User: How can a binder grip a helical surface where exposed hydrophobic side chains lie among lysines and arginines, whose charges are costly to bury? The target is bacterial small ribosomal subunit protein uS15, and the design is a 71-residue minibinder.

Target: MSLTKEFKADVIKQFGASEKNTGKSEVQVALYTRRISDLTGHLQLHPKDKHSRRGLLMLVAKRKKMLNYVKNIDIDRYRKVIAELDLRK

Starting binder: EVHVELSEIDEAMEELFARMWDIFLEDPGINEREMKRVLKERGIKASERRFRKVYYLFDEVARIYRAMQNQ

Model: It has to cover nonpolar surface while leaving those charges with water or a partner. Every structure here, and every gain, loss or lack of change in binding, is computed rather than measured. Each trial is compared with the parent sequence, the best design up to that point.

User: What do L6E and E60A do?

Model: Binder Leu6, in a loop, touches target Ala61 and Lys62. Binder Glu60, in helix 3, touches target Val60 and forms salt bridges with target Arg63 and Lys64. Predicted binding is about the same, so the parent sequence stays. Glu6 pairs with target Arg54, and binder Val2 and Val4 gain contacts, perhaps offsetting the lost bridges.

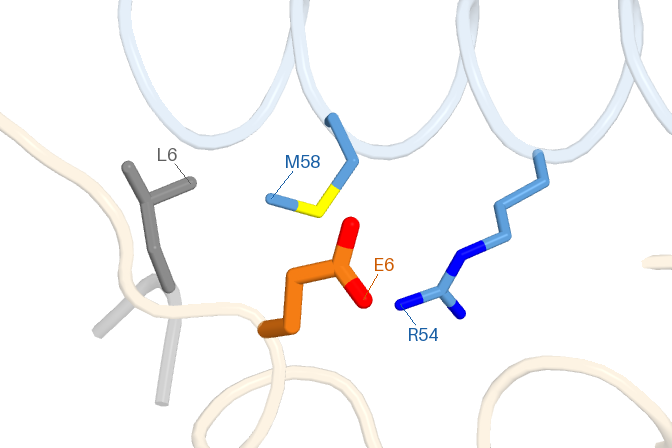
L6E near target Arg54 and Met58, with the old binder laid onto the new pose, the old side chain gray, the new one orange and target residues blue. Each close-up shows one of several predicted models, with close polar atoms joined by dashes; the text goes by what most predictions agree on, which may be fewer bonds.

User: What about E14K with E60A?

Model: Binder Glu14, in helix 1, pairs with target Arg54 and touches target Leu57, while Glu60 makes the bridges just described. Predicted binding is far weaker, with no reliable pose. Removing both acids and adding a positive charge probably suits this basic surface poorly.

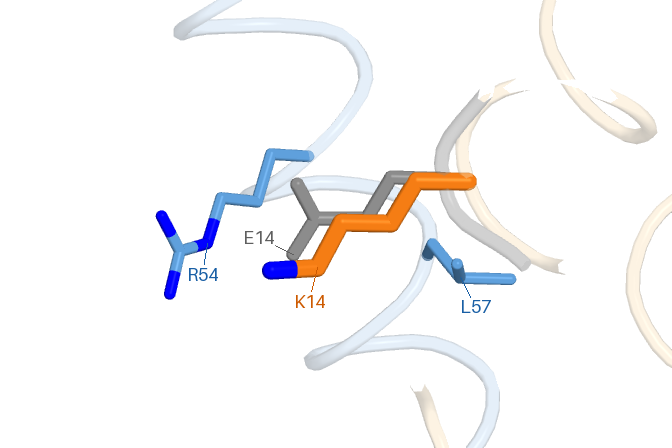
E14K beside target Arg54 and Leu57.

User: And E14Y with M68F?

Model: Binder Glu14 bridges to target Arg54, and Met68 in helix 3 lies on target Thr40 and Gly41. Predicted binding is stronger, and both mutations enter the parent sequence. Tyr14 still lies against target Arg54 and Leu57, while binder Glu11 takes over the bridge. Phe68 extends to target Gln44. Its ring may cover the space over the glycine better, though neither mutation is isolated.

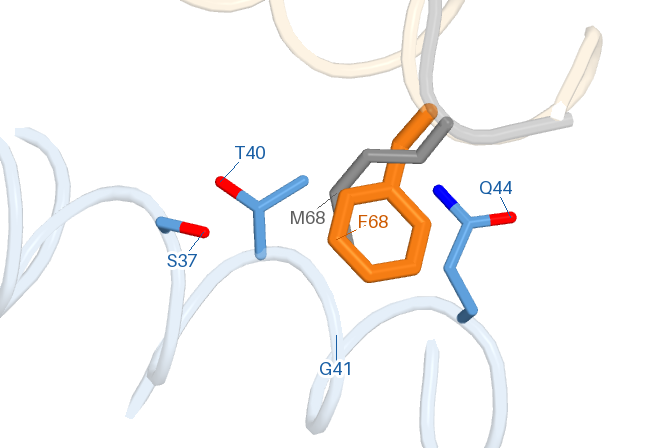
M68F beside target Ser37, Thr40, Gly41 and Gln44.

User: How do I9Y and Y56F fare?

Model: Binder Ile9, in the loop, touches target Met58, and Tyr56 in helix 3 touches target Lys64. Predicted binding hardly moves, and neither is kept. Tyr9 finds no lasting contact, while Phe56 stays on the lysine, suggesting that this loop contact and the hydroxyl are dispensable.

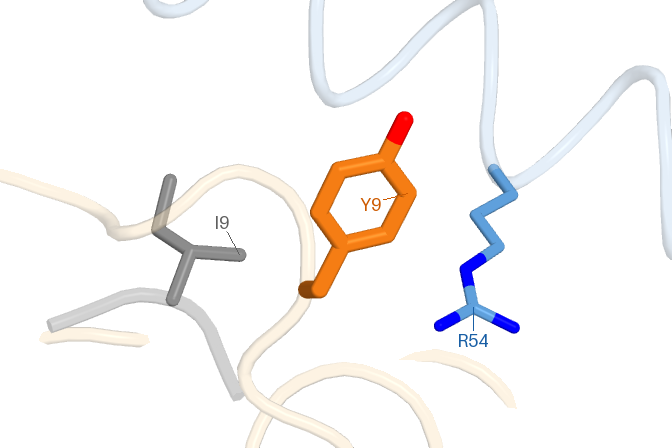
I9Y near target Arg54, with the old binder laid onto the new pose.

User: What happens with E11Y and E60H?

Model: Binder Glu11 pairs with target Arg54, and binder Glu60 with target Arg63 and Lys64. The result is far weaker predicted binding. No dependable pose emerges, plausibly because both interface helices lose a charge partner for the target.

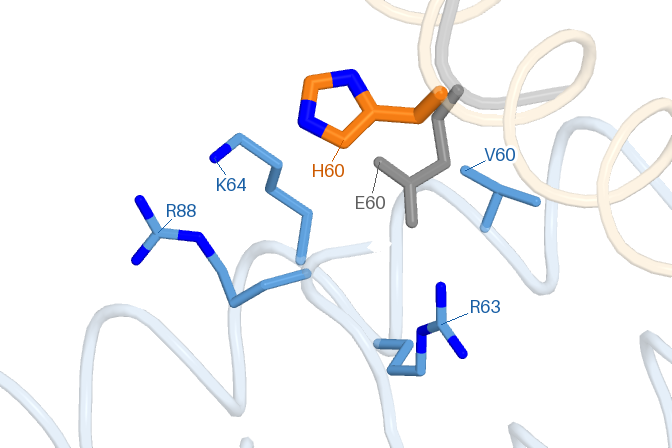
E60H among target Val60, Arg63, Lys64 and Arg88.

User: What about I64H and Q69S?

Model: In the binder's helix 3, Ile64 rests on target Ile36 and Thr40, while Gln69 only grazes target Gln44. Predicted binding is weaker. Ser69 remains marginal, but His64 and binder Phe68 both lose target Thr40. A polar ring may fit this patch less well than isoleucine.

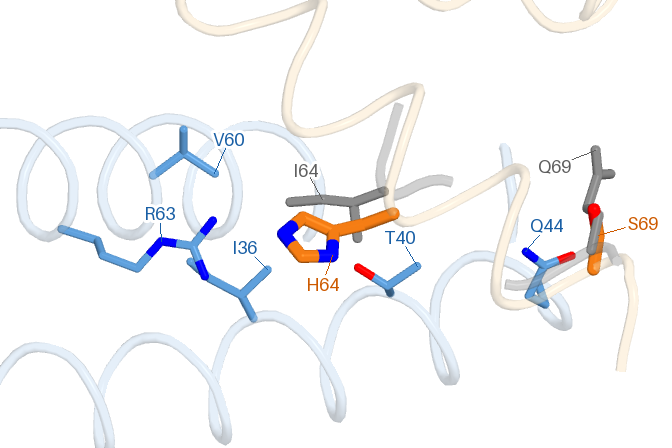
I64H and Q69S near target Ile36, Thr40 and Gln44.

User: And Y14E with F17L?

Model: Binder Tyr14 covers target Arg54 and Leu57, and Phe17, a turn along, covers target Arg53 and Leu57. Predicted binding becomes much weaker. Glu14 bridges to target Arg54, but binder Glu11 stops doing so, and Leu17 reaches only the leucine. The pair seems to give up packing without a net gain in charge pairing.

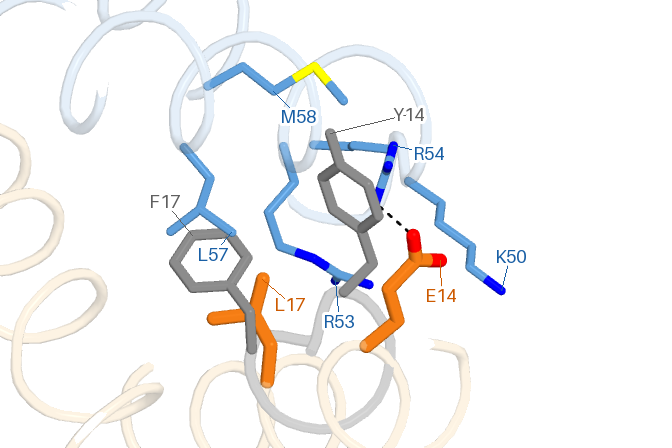
Y14E and F17L facing target Arg53, Arg54 and Leu57.

User: What comes of A18L and Y65W?

Model: Binder Ala18 scarcely reaches target Arg53. Binder Tyr65 lies on target Leu43 and Gln44, with a backbone hydrogen bond to the latter. This trial gives stronger predicted binding, and both mutations carry forward. Leu18 meets target Lys50 and Arg53, while Trp65 keeps the tyrosine's packing partners. Binder Gln69 gains a hydrogen bond to target Gln44, although contacts with target Pro47 disappear. Covering the nonpolar stems of the basic side chains may contribute.

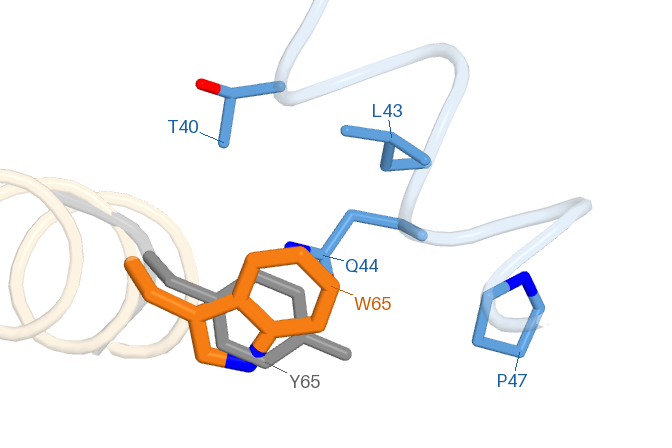
Y65W beside target Thr40, Leu43, Gln44 and Pro47.

User: How about M13F and F24Y?

Model: Neither Met13 nor Phe24, both in the binder's helix 1, touches the target consistently. Predicted binding is stronger, making this the parent sequence. Phe13 reaches target Leu57, while Tyr24 makes no lasting contact. Added cover for that leucine is a plausible reason, but the mutations are not tested separately.

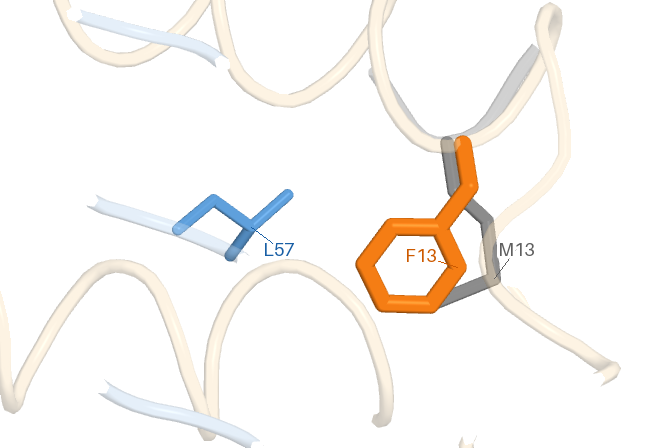
M13F next to target Leu57.

User: What do Y14E and L18G do?

Model: Binder Tyr14 lies on target Arg54 and Leu57, and binder Leu18 on target Lys50 and Arg53. Binding is predicted to be weaker. Glu14 pairs with target Arg54 as binder Glu11 and Glu15 lose their bridges to it, and Gly18 hardly reaches the target. Lost packing and glycine's tendency to loosen helices could both matter.

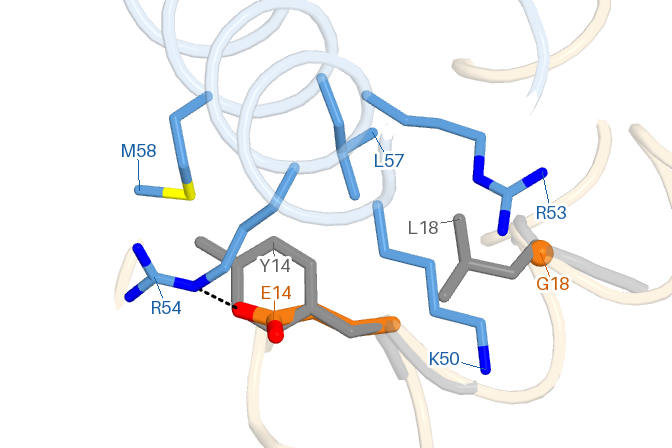
Y14E and L18G opposite target Lys50, Arg53, Arg54 and Leu57.

User: And I64W with W65Y?

Model: Binder Ile64 sits on target Ile36 and Thr40, and binder Trp65 on target Leu43 and Gln44. Predicted binding is far weaker. Tyr65 recovers its backbone hydrogen bond, while Trp64 leaves the threonine and spreads over target Thr33, Ile36, Ser37, Arg63 and Leu87. This wider contact does not explain the loss, though the ring may be too bulky there.

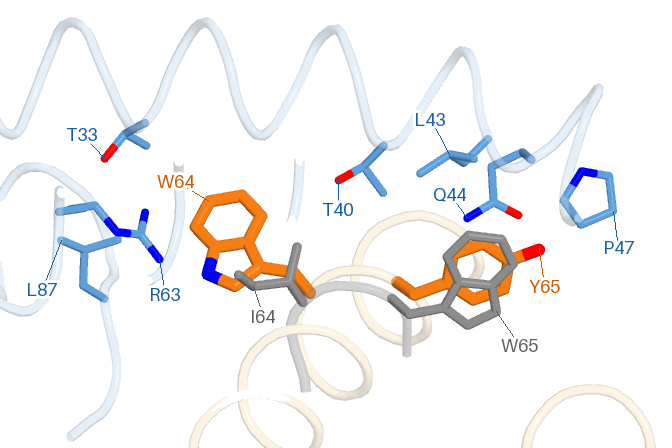
I64W and W65Y among target Thr33, Thr40, Leu43, Gln44, Arg63 and Leu87.

User: What about Y14K and W21F?

Model: Binder Tyr14 touches target Arg54 and Leu57, and Trp21 in helix 1 spans target Leu43, Arg53 and Leu56. Predicted binding is essentially unchanged, so the parent sequence stands. Lys14 lies against target Met58 and Arg54, despite the arginine's like charge, and Phe21 keeps only target Arg53. Contacts regained by binder Phe17 and Gln69 may compensate.

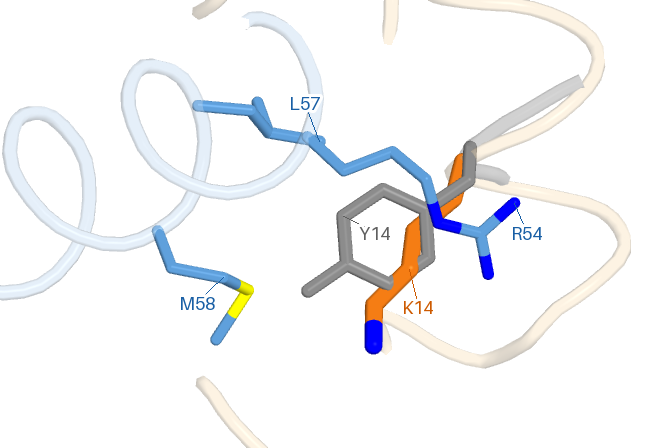
Y14K near target Arg54, Leu57 and Met58.

User: How do E11D and Y14W fare?

Model: Binder Glu11 and Tyr14 both engage target Arg54, by charge and by packing respectively. Much weaker predicted binding follows, and the binder cannot be placed with confidence. A shorter acid beside a larger ring might disturb the fit around the arginine, but there are no contacts to confirm it.

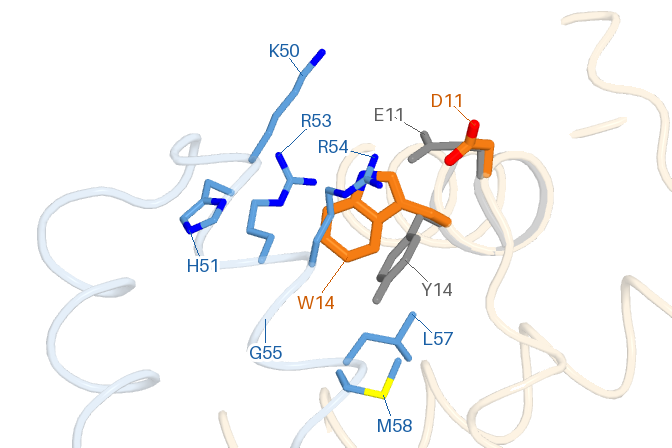
Y14W and E11D near target Arg53, Arg54 and Leu57, with the variant laid onto the parent's pose.

User: What happens with E11W and I64D?

Model: Binder Glu11 bridges to target Arg54, and binder Ile64 covers target Ile36 and Thr40. Predicted binding is far weaker, with no trustworthy pose. Removing a salt bridge and putting a charge against nonpolar surface could each be costly.

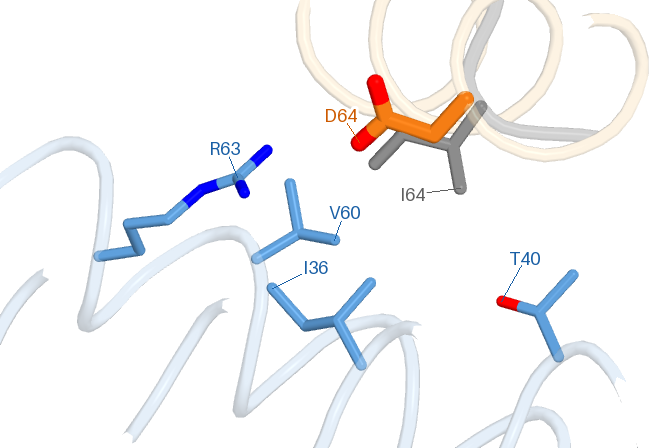
I64D near target Ile36, Thr40, Val60 and Arg63, with the variant laid onto the parent's pose.

User: And L6V with L57F?

Model: Binder Leu6 touches target Ala61, Lys62 and Lys65. The binder's own Leu57, in helix 3, meets target Leu57, Ala61 and Lys64. Predicted binding comes out weaker. Val6 touches target Met58 instead, while Phe57 keeps the same partners. The valine's shorter reach or crowding by the ring may be responsible.

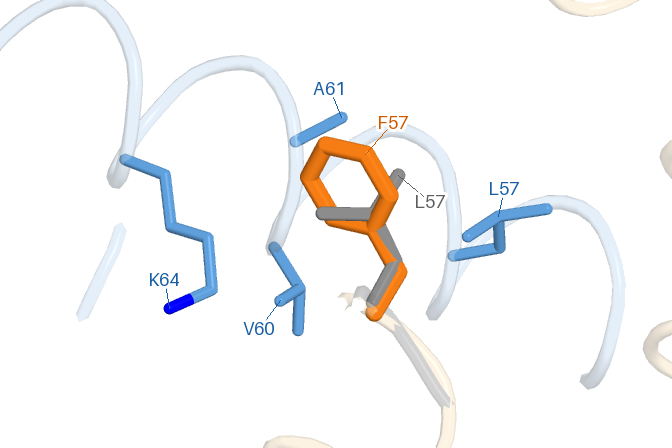
Binder L57F against target Leu57, Val60, Ala61 and Lys64.

User: What comes of Y14A and W21F?

Model: Binder Tyr14 covers target Arg54 and Leu57, and binder Trp21 covers target Leu43, Arg53 and Leu56. Predicted binding stays about level, and neither mutation is kept. Each smaller residue retains only its arginine contact, while binder Ile9 reaches target Leu57 and binder Phe17 regains target Arg53. Neighbors appear able to make up for the lost bulk.

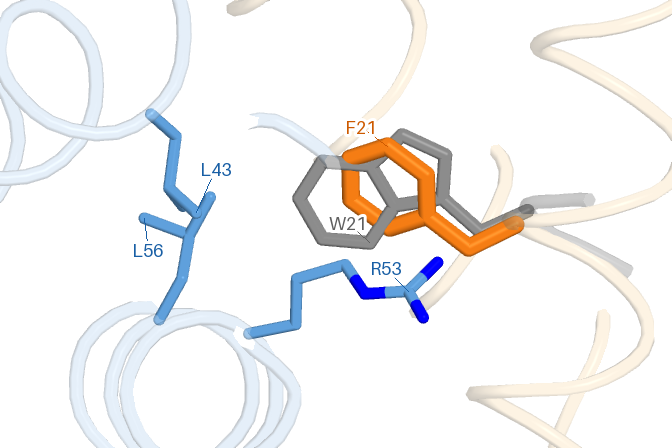
W21F beside target Leu43, Arg53 and Leu56.

User: How about V61A and F68Q?

Model: In the binder's helix 3, Val61 touches target Val60, and Phe68 covers target Thr40, Gly41 and Gln44. The pair makes predicted binding weaker. Ala61 touches target Leu56, and Gln68 hydrogen-bonds to target Thr40 and the backbone of target Ser37. Those bonds apparently do not repay the lost nonpolar cover.

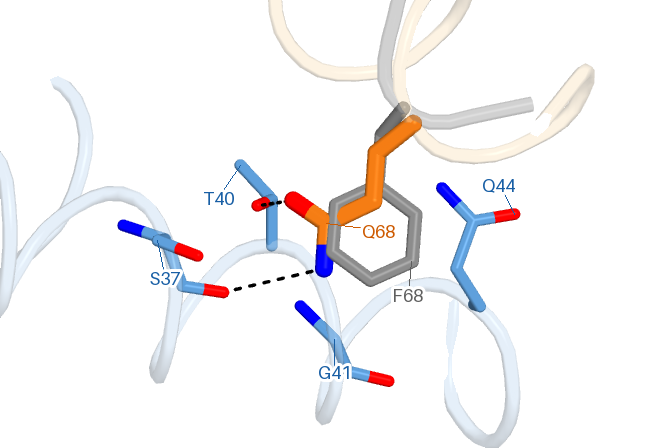
F68Q beside target Ser37, Thr40, Gly41 and Gln44.

User: What do E11D and Y56Q do?

Model: Binder Glu11 pairs with target Arg54, and binder Tyr56 leans on target Lys64. There is little change in predicted binding, and the parent sequence stays. Both replacements keep those interactions, which probably explains the tolerance. This suggests that the earlier loss with E11D and Y14W comes from the tryptophan or the combination.

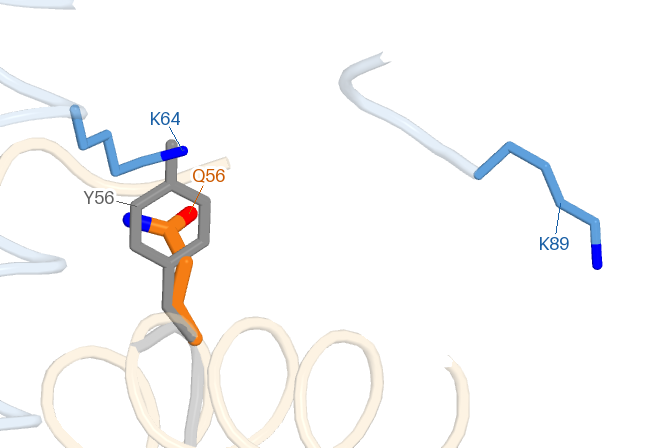
Y56Q near target Lys64 and Lys89.

User: And W21E with W65L?

Model: Binder Trp21 touches target Leu43, Arg53 and Leu56, and binder Trp65 touches target Leu43 and Gln44. Predicted binding is weaker. Glu21 bridges to target Arg53 and Leu65 meets target Leu56, but neither covers target Leu43. Losing both large rings probably outweighs the new bridge.

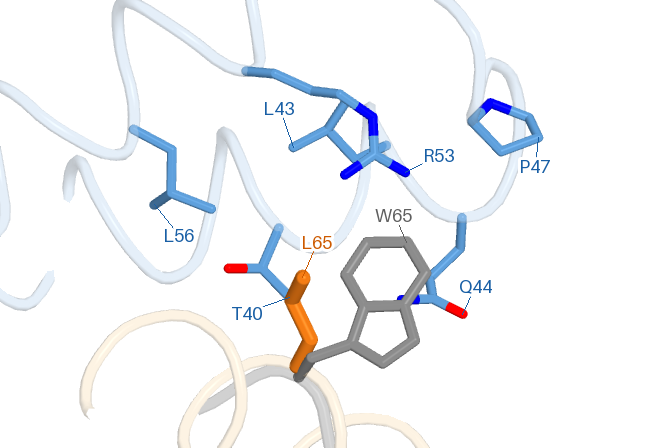
W65L among target Leu43, Gln44, Arg53 and Leu56.

User: Which design is best overall?

Model: The one carrying M13F, E14Y, A18L, F24Y, Y65W and M68F, whose predicted binding is far stronger than the starting binder's, with a confidently modelled interface.

Final binder: EVHVELSEIDEAFYELFLRMWDIYLEDPGINEREMKRVLKERGIKASERRFRKVYYLFDEVARIWRAFQNQ

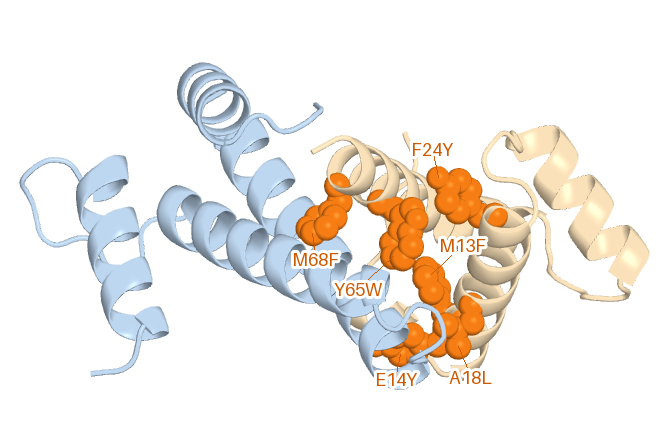
The final complex, with the target pale blue, the binder pale orange and side chains that differ from the start as orange spheres.

User: What does this target want from a binder?

Model: The predictions favor hydrophobic packing from helices 1 and 3, bordered by acids, although paired mutations leave individual contributions uncertain. Binder Phe13 and Phe17 cover target Leu57, and binder Leu18 lies along target Lys50 and Arg53. Binder Ile64, Trp65 and Phe68 cover the target helix from Ile36 to Gln44, with a medium aliphatic side chain favored at 64 and aromatics at 65 and 68. The binder's Leu6, Leu57 and Val61 also look worth keeping, as do acids at 11 and 60, facing target Arg54, Arg63 and Lys64.

Binder positions 9, 14, 21 and 56 accept some substitutions, depending on the accompanying mutation. The predictions disfavor combinations that put a polar or very large residue at 64, put tryptophan at 14, remove bridging acids from both helices, or trade nonpolar cover for a new salt bridge or hydrogen bond.